# Substitutions in a minibinder against archease

The target was the protein archease from *Saccharolobus solfataricus*.

Target sequence: MRQFEFFEHTADVGIKSYGRSLEEAFSNAALGVFEVITDTSKVRPVEYREIYLNGYDLENLLYKWIEELLYYYDSELMIFSKFDLMIDQDSITLEGKAWGERFNDKIHERRTVVKAMTYHQLSIEKTESGYVITFVVDI

Starting binder sequence: NELEERRRKVEEKARKVAKQVRRDNLSPAKRRKFIEEYGEKLGEKYGVSAEDAREILARVLNQ

Folding the sequences together gives this model.
Amino acid sequence: MRQFEFFEHTADVGIKSYGRSLEEAFSNAALGVFEVITDTSKVRPVEYREIYLNGYDLENLLYKWIEELLYYYDSELMIFSKFDLMIDQDSITLEGKAWGERFNDKIHERRTVVKAMTYHQLSIEKTESGYVITFVVDI
Amino acid sequence: NELEERRRKVEEKARKVAKQVRRDNLSPAKRRKFIEEYGEKLGEKYGVSAEDAREILARVLNQ
């Protein structure tokens, strides 16, 4: 009789975000990522990090946006709940501020580690009411 | 034919991004992840297999 065996399982989360503008959709994509990590309603927007990014296209710009925020989480334990962004679609640039605070076990729920942003199922769709972003992160 | 036109569109997109990708100076691991995942996305967008799109992207980036 075999004592045990390993099996494959999925280690990812799909996120769909919405916005009336591209900036709002990007902001809500980021909020979704941090909601995987913690309860963002408990994250006080009292510190910020300045973000400046150039993308190859809008999909790559989104990828870089999420990766930059995860970098601050990995390196400084920053968690974010509010975003002030400007996106120039002609030059494919993003600039702005991500607002939050350092993770604190006394205040913030420890949920799931987000390991990486991916291009899997990544889409940015313009609709009549705004934008819909779909993407997958590795956990 | 139709497939060749789709491959040409993938190559055109790969060439448009190549300068910027090189400027980003990706680590070997990140470069491989980019080709794998972004290449798959290009294949989906232009109706080409993931394998073909990755090959085209890798070839252009190595030029």

All structures and outcomes here were predicted by computer, and none was measured in an experiment.

## Mutant 1: E36D and K41M

Both substitutions lay in the binder's second helix. The starting design could not be placed reliably on the target, so Glu36 and Lys41 had no assignable partners. The mutant was expected to be a far stronger binder and became the reference, the design on which further substitutions were made and against which they were judged.

Met41 rested against the target's Glu59 and Tyr119, while Asp36 made no lasting contact. An uncharged, flexible side chain plausibly suited the tyrosine ring better than lysine did, although the two substitutions were not tested separately.

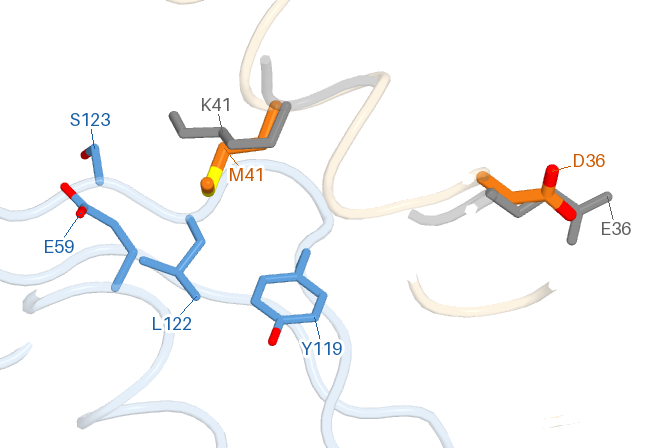
K41M and E36D with target Glu59, Tyr119, Leu122 and Ser123, showing old side chains in gray, new ones in orange and target residues in blue. Here and below, any dashes link polar atoms that lie close in one sampled model; the description keeps to bonds found in a majority of the models.

## Mutant 2: Q20H

Gln20, in the binder's first helix, lay against the target's Tyr56. With histidine there, the design was expected to be a slightly stronger binder, and it became the reference. His20 touched the same tyrosine, so the small gain may have come from a better fit between two aromatic rings.

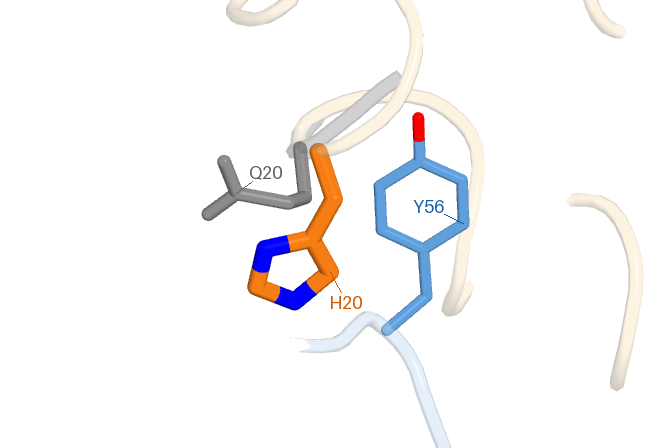
Q20H beside target Tyr56.

## Mutant 3: E44T

Glu44, in the binder's second helix, only grazed the target's Gln121. Replacing it with threonine left predicted binding about the same, and the reference was kept. The shorter, neutral Thr44 had no stable partner, suggesting that the glancing contact had contributed little.

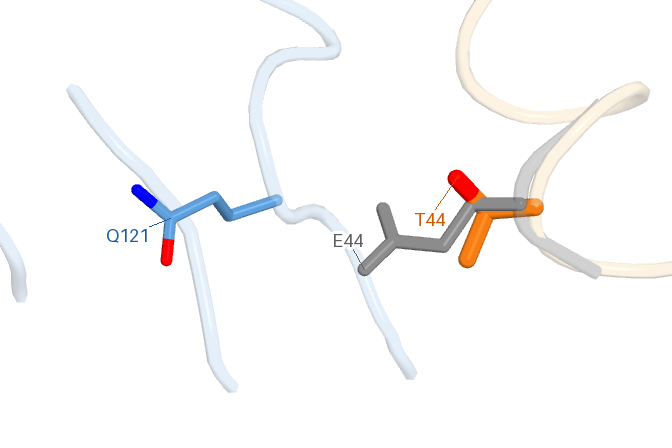
E44T near target Gln121.

## Mutant 4: R31L

Leucine replaced Arg31, a residue of the binder's second helix with no regular target contact. A slightly stronger binder was expected, and R31L joined the reference. Leu31 did not engage the target either, so contacts did not explain the gain. An effect on the binder's own helices or net charge was possible.

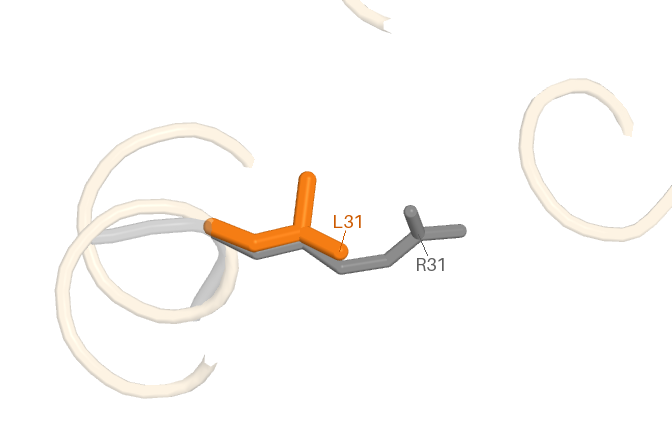
R31L, with no target residue near enough to draw.

## Mutant 5: E51D

This substitution shortened Glu51, which sat in the binder's third helix without a consistent target partner. The mutant was expected to bind about as well as the reference and was not carried forward. Asp51 kept the negative charge and likewise stayed out of the interface, which probably explained the tolerance.

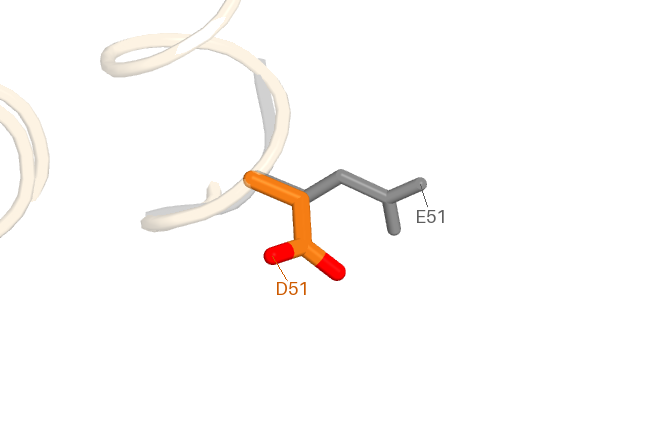
E51D, with no target residue within drawing distance.

## Mutant 6: V17W and D24Y

Two residues of the binder's first helix became large aromatics. Val17 and Asp24 had both leaned on the target's Tyr56, and Asp24 had also formed a hydrogen bond to it and a salt bridge with target Lys64. The result was expected to be a far weaker binder and was discarded.

No reliable binding arrangement remained. The rings may have crowded Tyr56, and tyrosine could not supply the charge that had paired with Lys64, but either substitution could have been responsible.

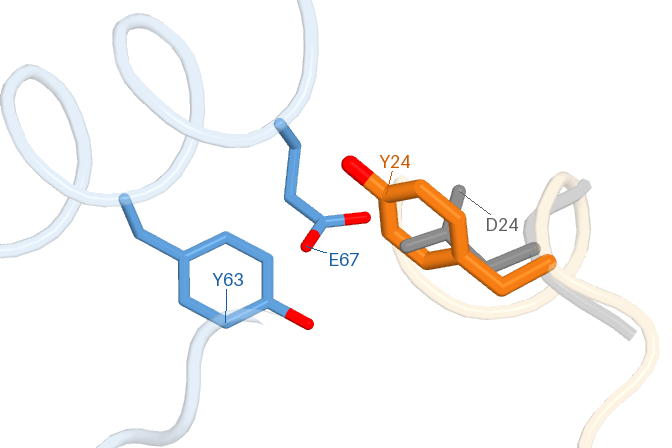
D24Y with target Tyr63 and Glu67, the old binder superimposed on the new pose.

## Mutant 7: E44H

The binder's Glu44, with its faint contact to target Gln121, was changed to histidine. The mutant was expected to be neither a stronger nor a weaker binder, so the reference stood. Like threonine, histidine found no lasting partner, again suggesting that the negative charge here was dispensable.

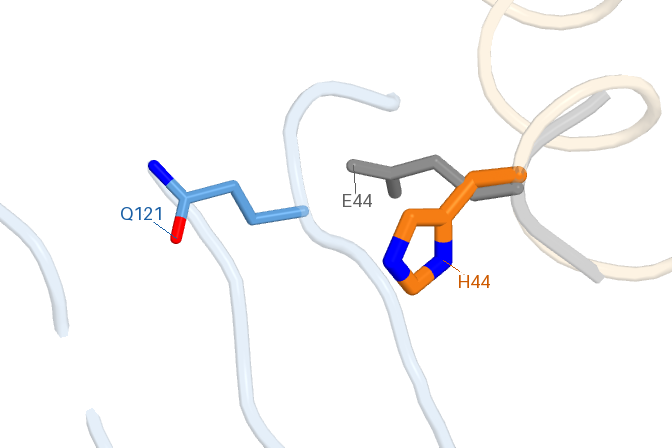
E44H near target Gln121.

## Mutant 8: H20P and R22K

In the binder's first helix, His20 lay against target Tyr56, whereas Arg22 had no persistent target contact. Changing them to proline and lysine was expected to give a weaker binder, and neither change was kept.

Pro20 still touched Tyr56, and Lys22 remained unengaged. Binder Lys33 traded its packing on target Tyr63 for a hydrogen bond and lost its bond to the target's Met117 backbone. Binder Glu37 left target Thr118, while binder Glu44 gained hydrogen bonds to the target's His120 and Gln121 backbone. Proline lacks the amide hydrogen used in helical bonding and may have distorted the helix, though its effect was not isolated.

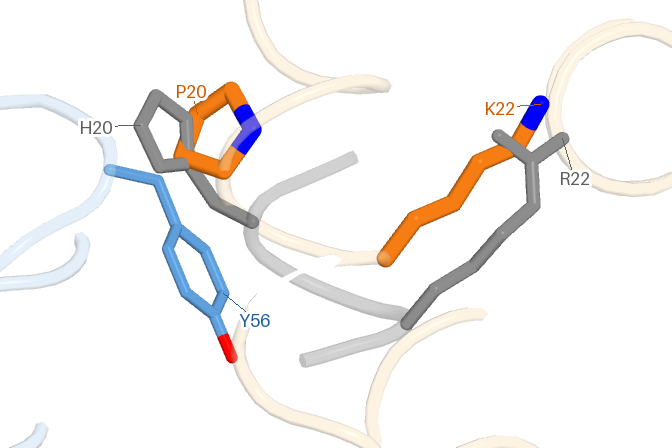
H20P and R22K with target Tyr56.

## Mutant 9: E37G

Glycine removed the side chain of Glu37 in the binder's second helix. That glutamate had stretched across the target's Thr118, Tyr119 and His120 and hydrogen-bonded to the Tyr119 backbone. Expected binding was essentially unchanged, and the reference kept Glu37.

Gly37 only brushed Tyr119. Binder Lys33 lost its contacts with target Tyr63 and Met117, and binder Phe34 left Tyr119. In exchange, Lys33 formed a salt bridge with target Glu67, and binder Val17 and His20 reached target Asp57 and Ile92, respectively. These gains may have offset the losses: a well-connected residue was not necessarily an essential one.

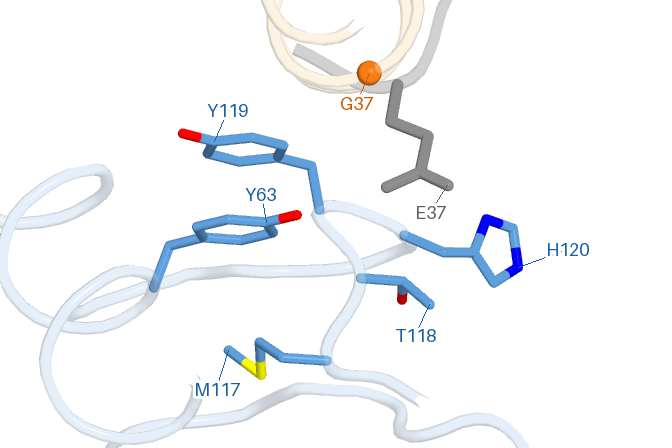
E37G with target Tyr63, Met117, Thr118, Tyr119 and His120.

## Mutant 10: V17I and D24E

Each substitution added one carbon to a binder residue touching target Tyr56, with Asp24 also hydrogen-bonding to that tyrosine and pairing with target Lys64. This mutant was expected to be a weaker binder than the reference and was set aside.

Ile17 still met Tyr56, but Glu24 kept only the salt bridge. Binder Tyr38 gained contact with Tyr56 as binder Phe34 lost it. Binder Lys33 left target Tyr63 and Met117 to pair with target Asp138, which also lay close to the like-charged binder Glu37. The fit around Tyr56 seemed sensitive to even small additions, though neither could be blamed alone.

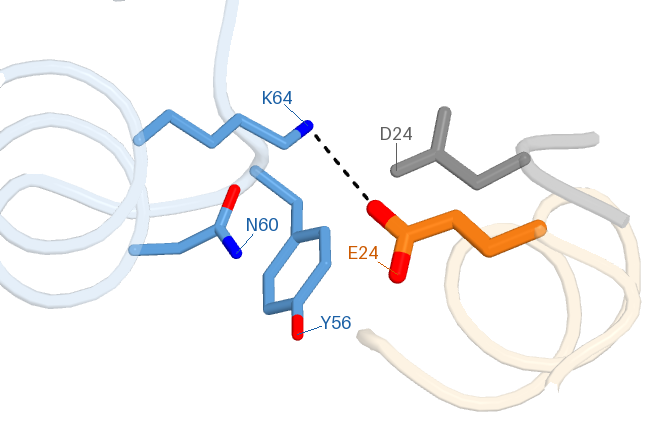
D24E with target Tyr56, Asn60 and Lys64.

## Mutant 11: F34I

Phe34, in the binder's second helix, touched both Tyr56 and Tyr119 of the target. Isoleucine in its place was expected to make a much weaker binder, so phenylalanine stayed.

Ile34 reached Tyr119 but not Tyr56, and binder Glu37 lost contact with target Thr118. The smaller, branched side chain probably could not fill the space that the flat ring had occupied between the tyrosines.

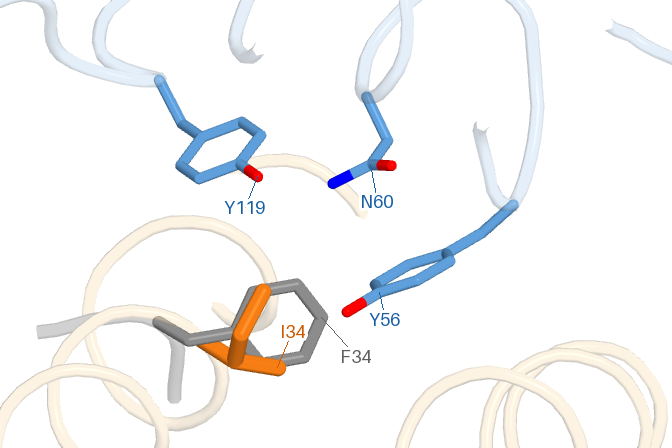
F34I with target Tyr56, Asn60 and Tyr119.

## Mutant 12: Y38E

One helical turn further along, the binder's Tyr38 hydrogen-bonded to target Asp57 and rested on target Tyr119. The glutamate mutant was expected to be a far weaker binder and was dropped.

It could no longer be positioned on the target with confidence. The likely reasons were the loss of the ring against Tyr119 and the arrival of a negative charge near Asp57, where a hydroxyl donor had been.

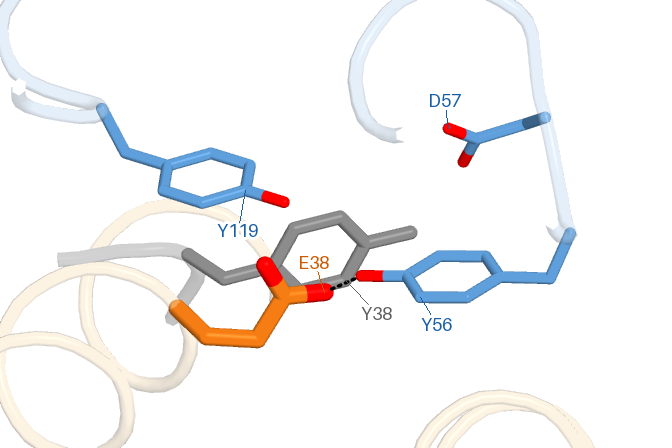
Y38E with target Tyr56, Asp57 and Tyr119.

## Mutant 13: E44L

Leucine took the place of the binder's Glu44, which lightly touched target Gln121. A weaker binder was expected, and the reference was retained.

Leu44 had no stable target contact, and binder Lys33 switched from packing against target Tyr63 to hydrogen-bonding with it. Threonine and histidine had given up the Gln121 contact without penalty, so that loss did not explain the result. This position may simply have preferred a polar side chain.

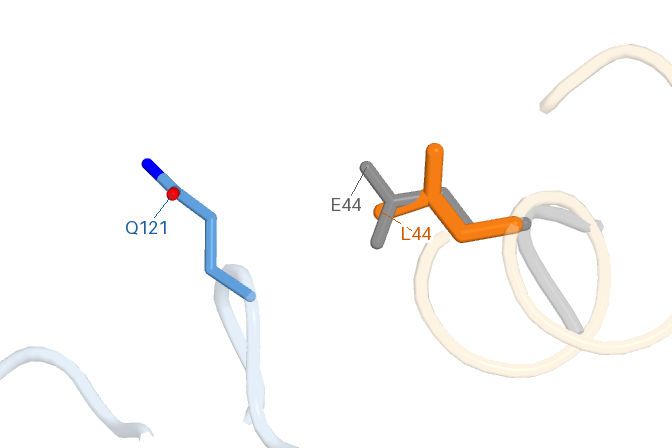
E44L near target Gln121.

## Mutant 14: H20P and K33R

The binder's His20 touched target Tyr56, while Lys33, in its second helix, lay along target Tyr63 and hydrogen-bonded to the target's Met117 backbone. With proline and arginine at these positions, the design was expected to be a weaker binder and was not adopted.

Pro20 stayed against Tyr56, but Arg33 held no steady partner. Binder Glu37 lost its packing on target Thr118 and His120 and its bond to the Tyr119 backbone, while binder Glu44 again bonded to the target's His120 and Gln121 backbone. Both proline mutants thus shifted similarly, consistent with a distorted helix, although K33R may have contributed.

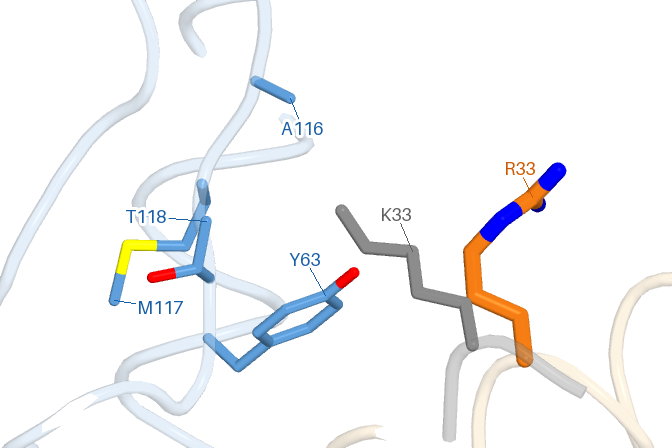
K33R with target Tyr63, Ala116, Met117 and Thr118.

## Mutant 15: H20N and M41K

Asparagine replaced the binder's His20, next to target Tyr56, and the original lysine replaced binder Met41, which nestled against target Glu59, Tyr119 and Leu122. The pair was expected to yield a far weaker binder, and the reference stood.

Like the starting design, this mutant had no dependable placement, even though it retained Asp36. That pointed to Met41 as important, perhaps because burying lysine's charge against Tyr119 and Leu122 was costly despite the nearby Glu59. A contribution from H20N could not be excluded.

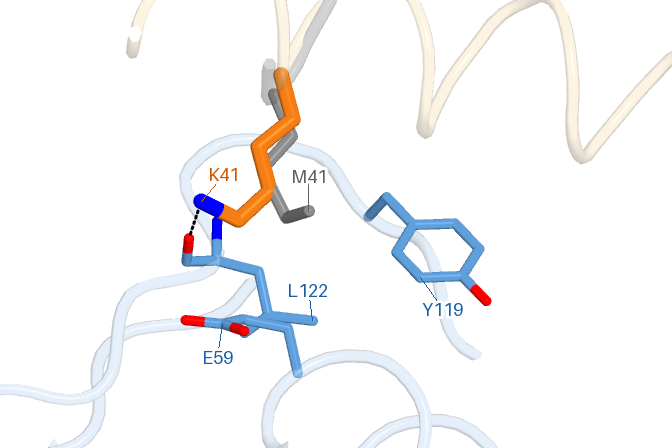
M41K with target Glu59, Tyr119 and Leu122.

## Mutant 16: K13N

Lys13, in the binder's first helix, formed a salt bridge with target Asp57. The asparagine mutant was expected to be a weaker binder, so lysine was kept. Asn13 made only marginal contact with Asp57, and the loss probably reflected its shorter reach and lack of positive charge.

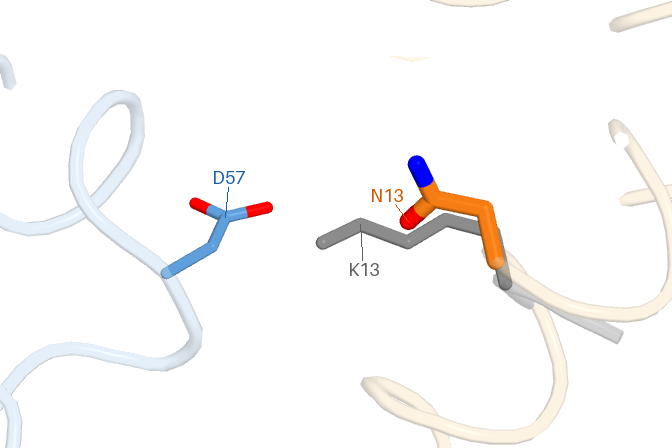
K13N beside target Asp57.

## Mutant 17: D24E and K33R

Both substitutions preserved charge. Binder Asp24 had engaged target Tyr56 and Lys64, and binder Lys33 had engaged the target's Tyr63 and Met117 backbone. The combination was expected to be a much weaker binder and was not carried forward.

Glu24 kept all the interactions of aspartate, and Arg33 kept the backbone hydrogen bond but no longer lay against Tyr63. So modest a change in contacts did not explain so large a decline. The longer side chains may have strained the fit.

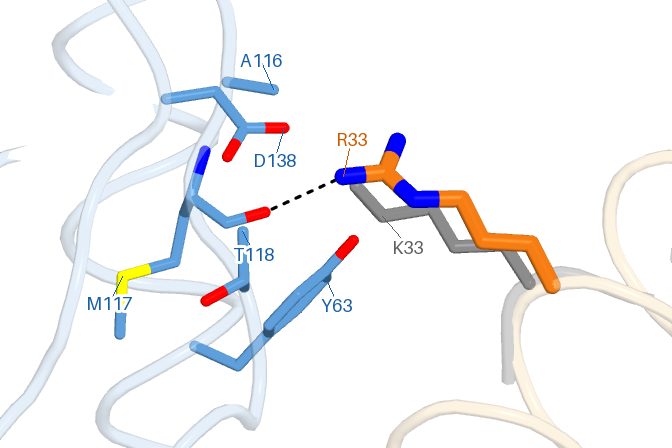
K33R with target Tyr63, Ala116, Met117, Thr118 and Asp138.

## The final design: Q20H, R31L, E36D and K41M

The best design overall was mutant 4. It was expected to be a far stronger binder than the starting design, and its interface was predicted with confidence.

Final binder sequence: NELEERRRKVEEKARKVAKHVRRDNLSPAKLRKFIDEYGEMLGEKYGVSAEDAREILARVLNQ

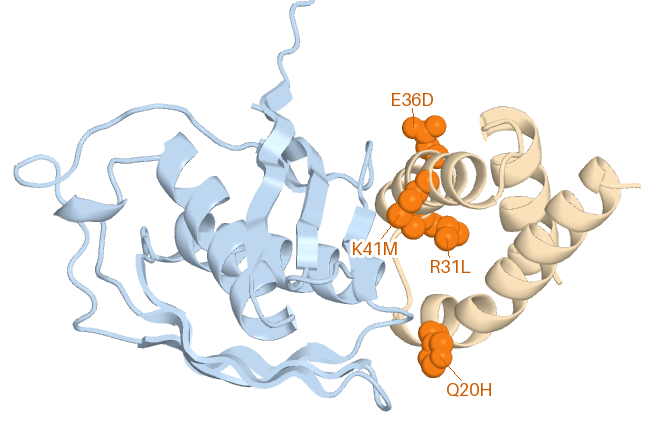
The whole final complex, with the target in pale blue, the binder in pale orange and the side chains that differ from the start as orange spheres.

## What this target wanted from a binder

The predictions favored two helices packed around the target's Tyr56 and Tyr119. On the binder's second helix, they favored an aromatic Phe34 touching both tyrosines, a Tyr38 offering a ring to Tyr119 and a hydroxyl to target Asp57, and a nonpolar Met41 against target Glu59, Tyr119 and Leu122. On its first helix, Val17, His20, Val21 and Asp24 lined Tyr56, with histidine slightly preferred over glutamine at position 20.

Complementary charges bordered this core. Binder Lys13 paired with target Asp57, and binder Asp24 with target Lys64. Binder Lys45 paired with target Glu59, and binder Glu40 hydrogen-bonded to target His120, but neither position was varied. Binder positions 37 and 51 tolerated the substitutions tried, position 44 accepted polar replacements, and leucine was slightly favored at 31.

Single substitutions argued against removing the ring at binder position 34, putting an acid at 38, neutralizing 13 or placing leucine at 44. With less certainty, because the changes came in pairs, the predictions also disfavored lysine at 41, proline at 20 and larger side chains at 17, 24 and 33, even when the charge was conserved.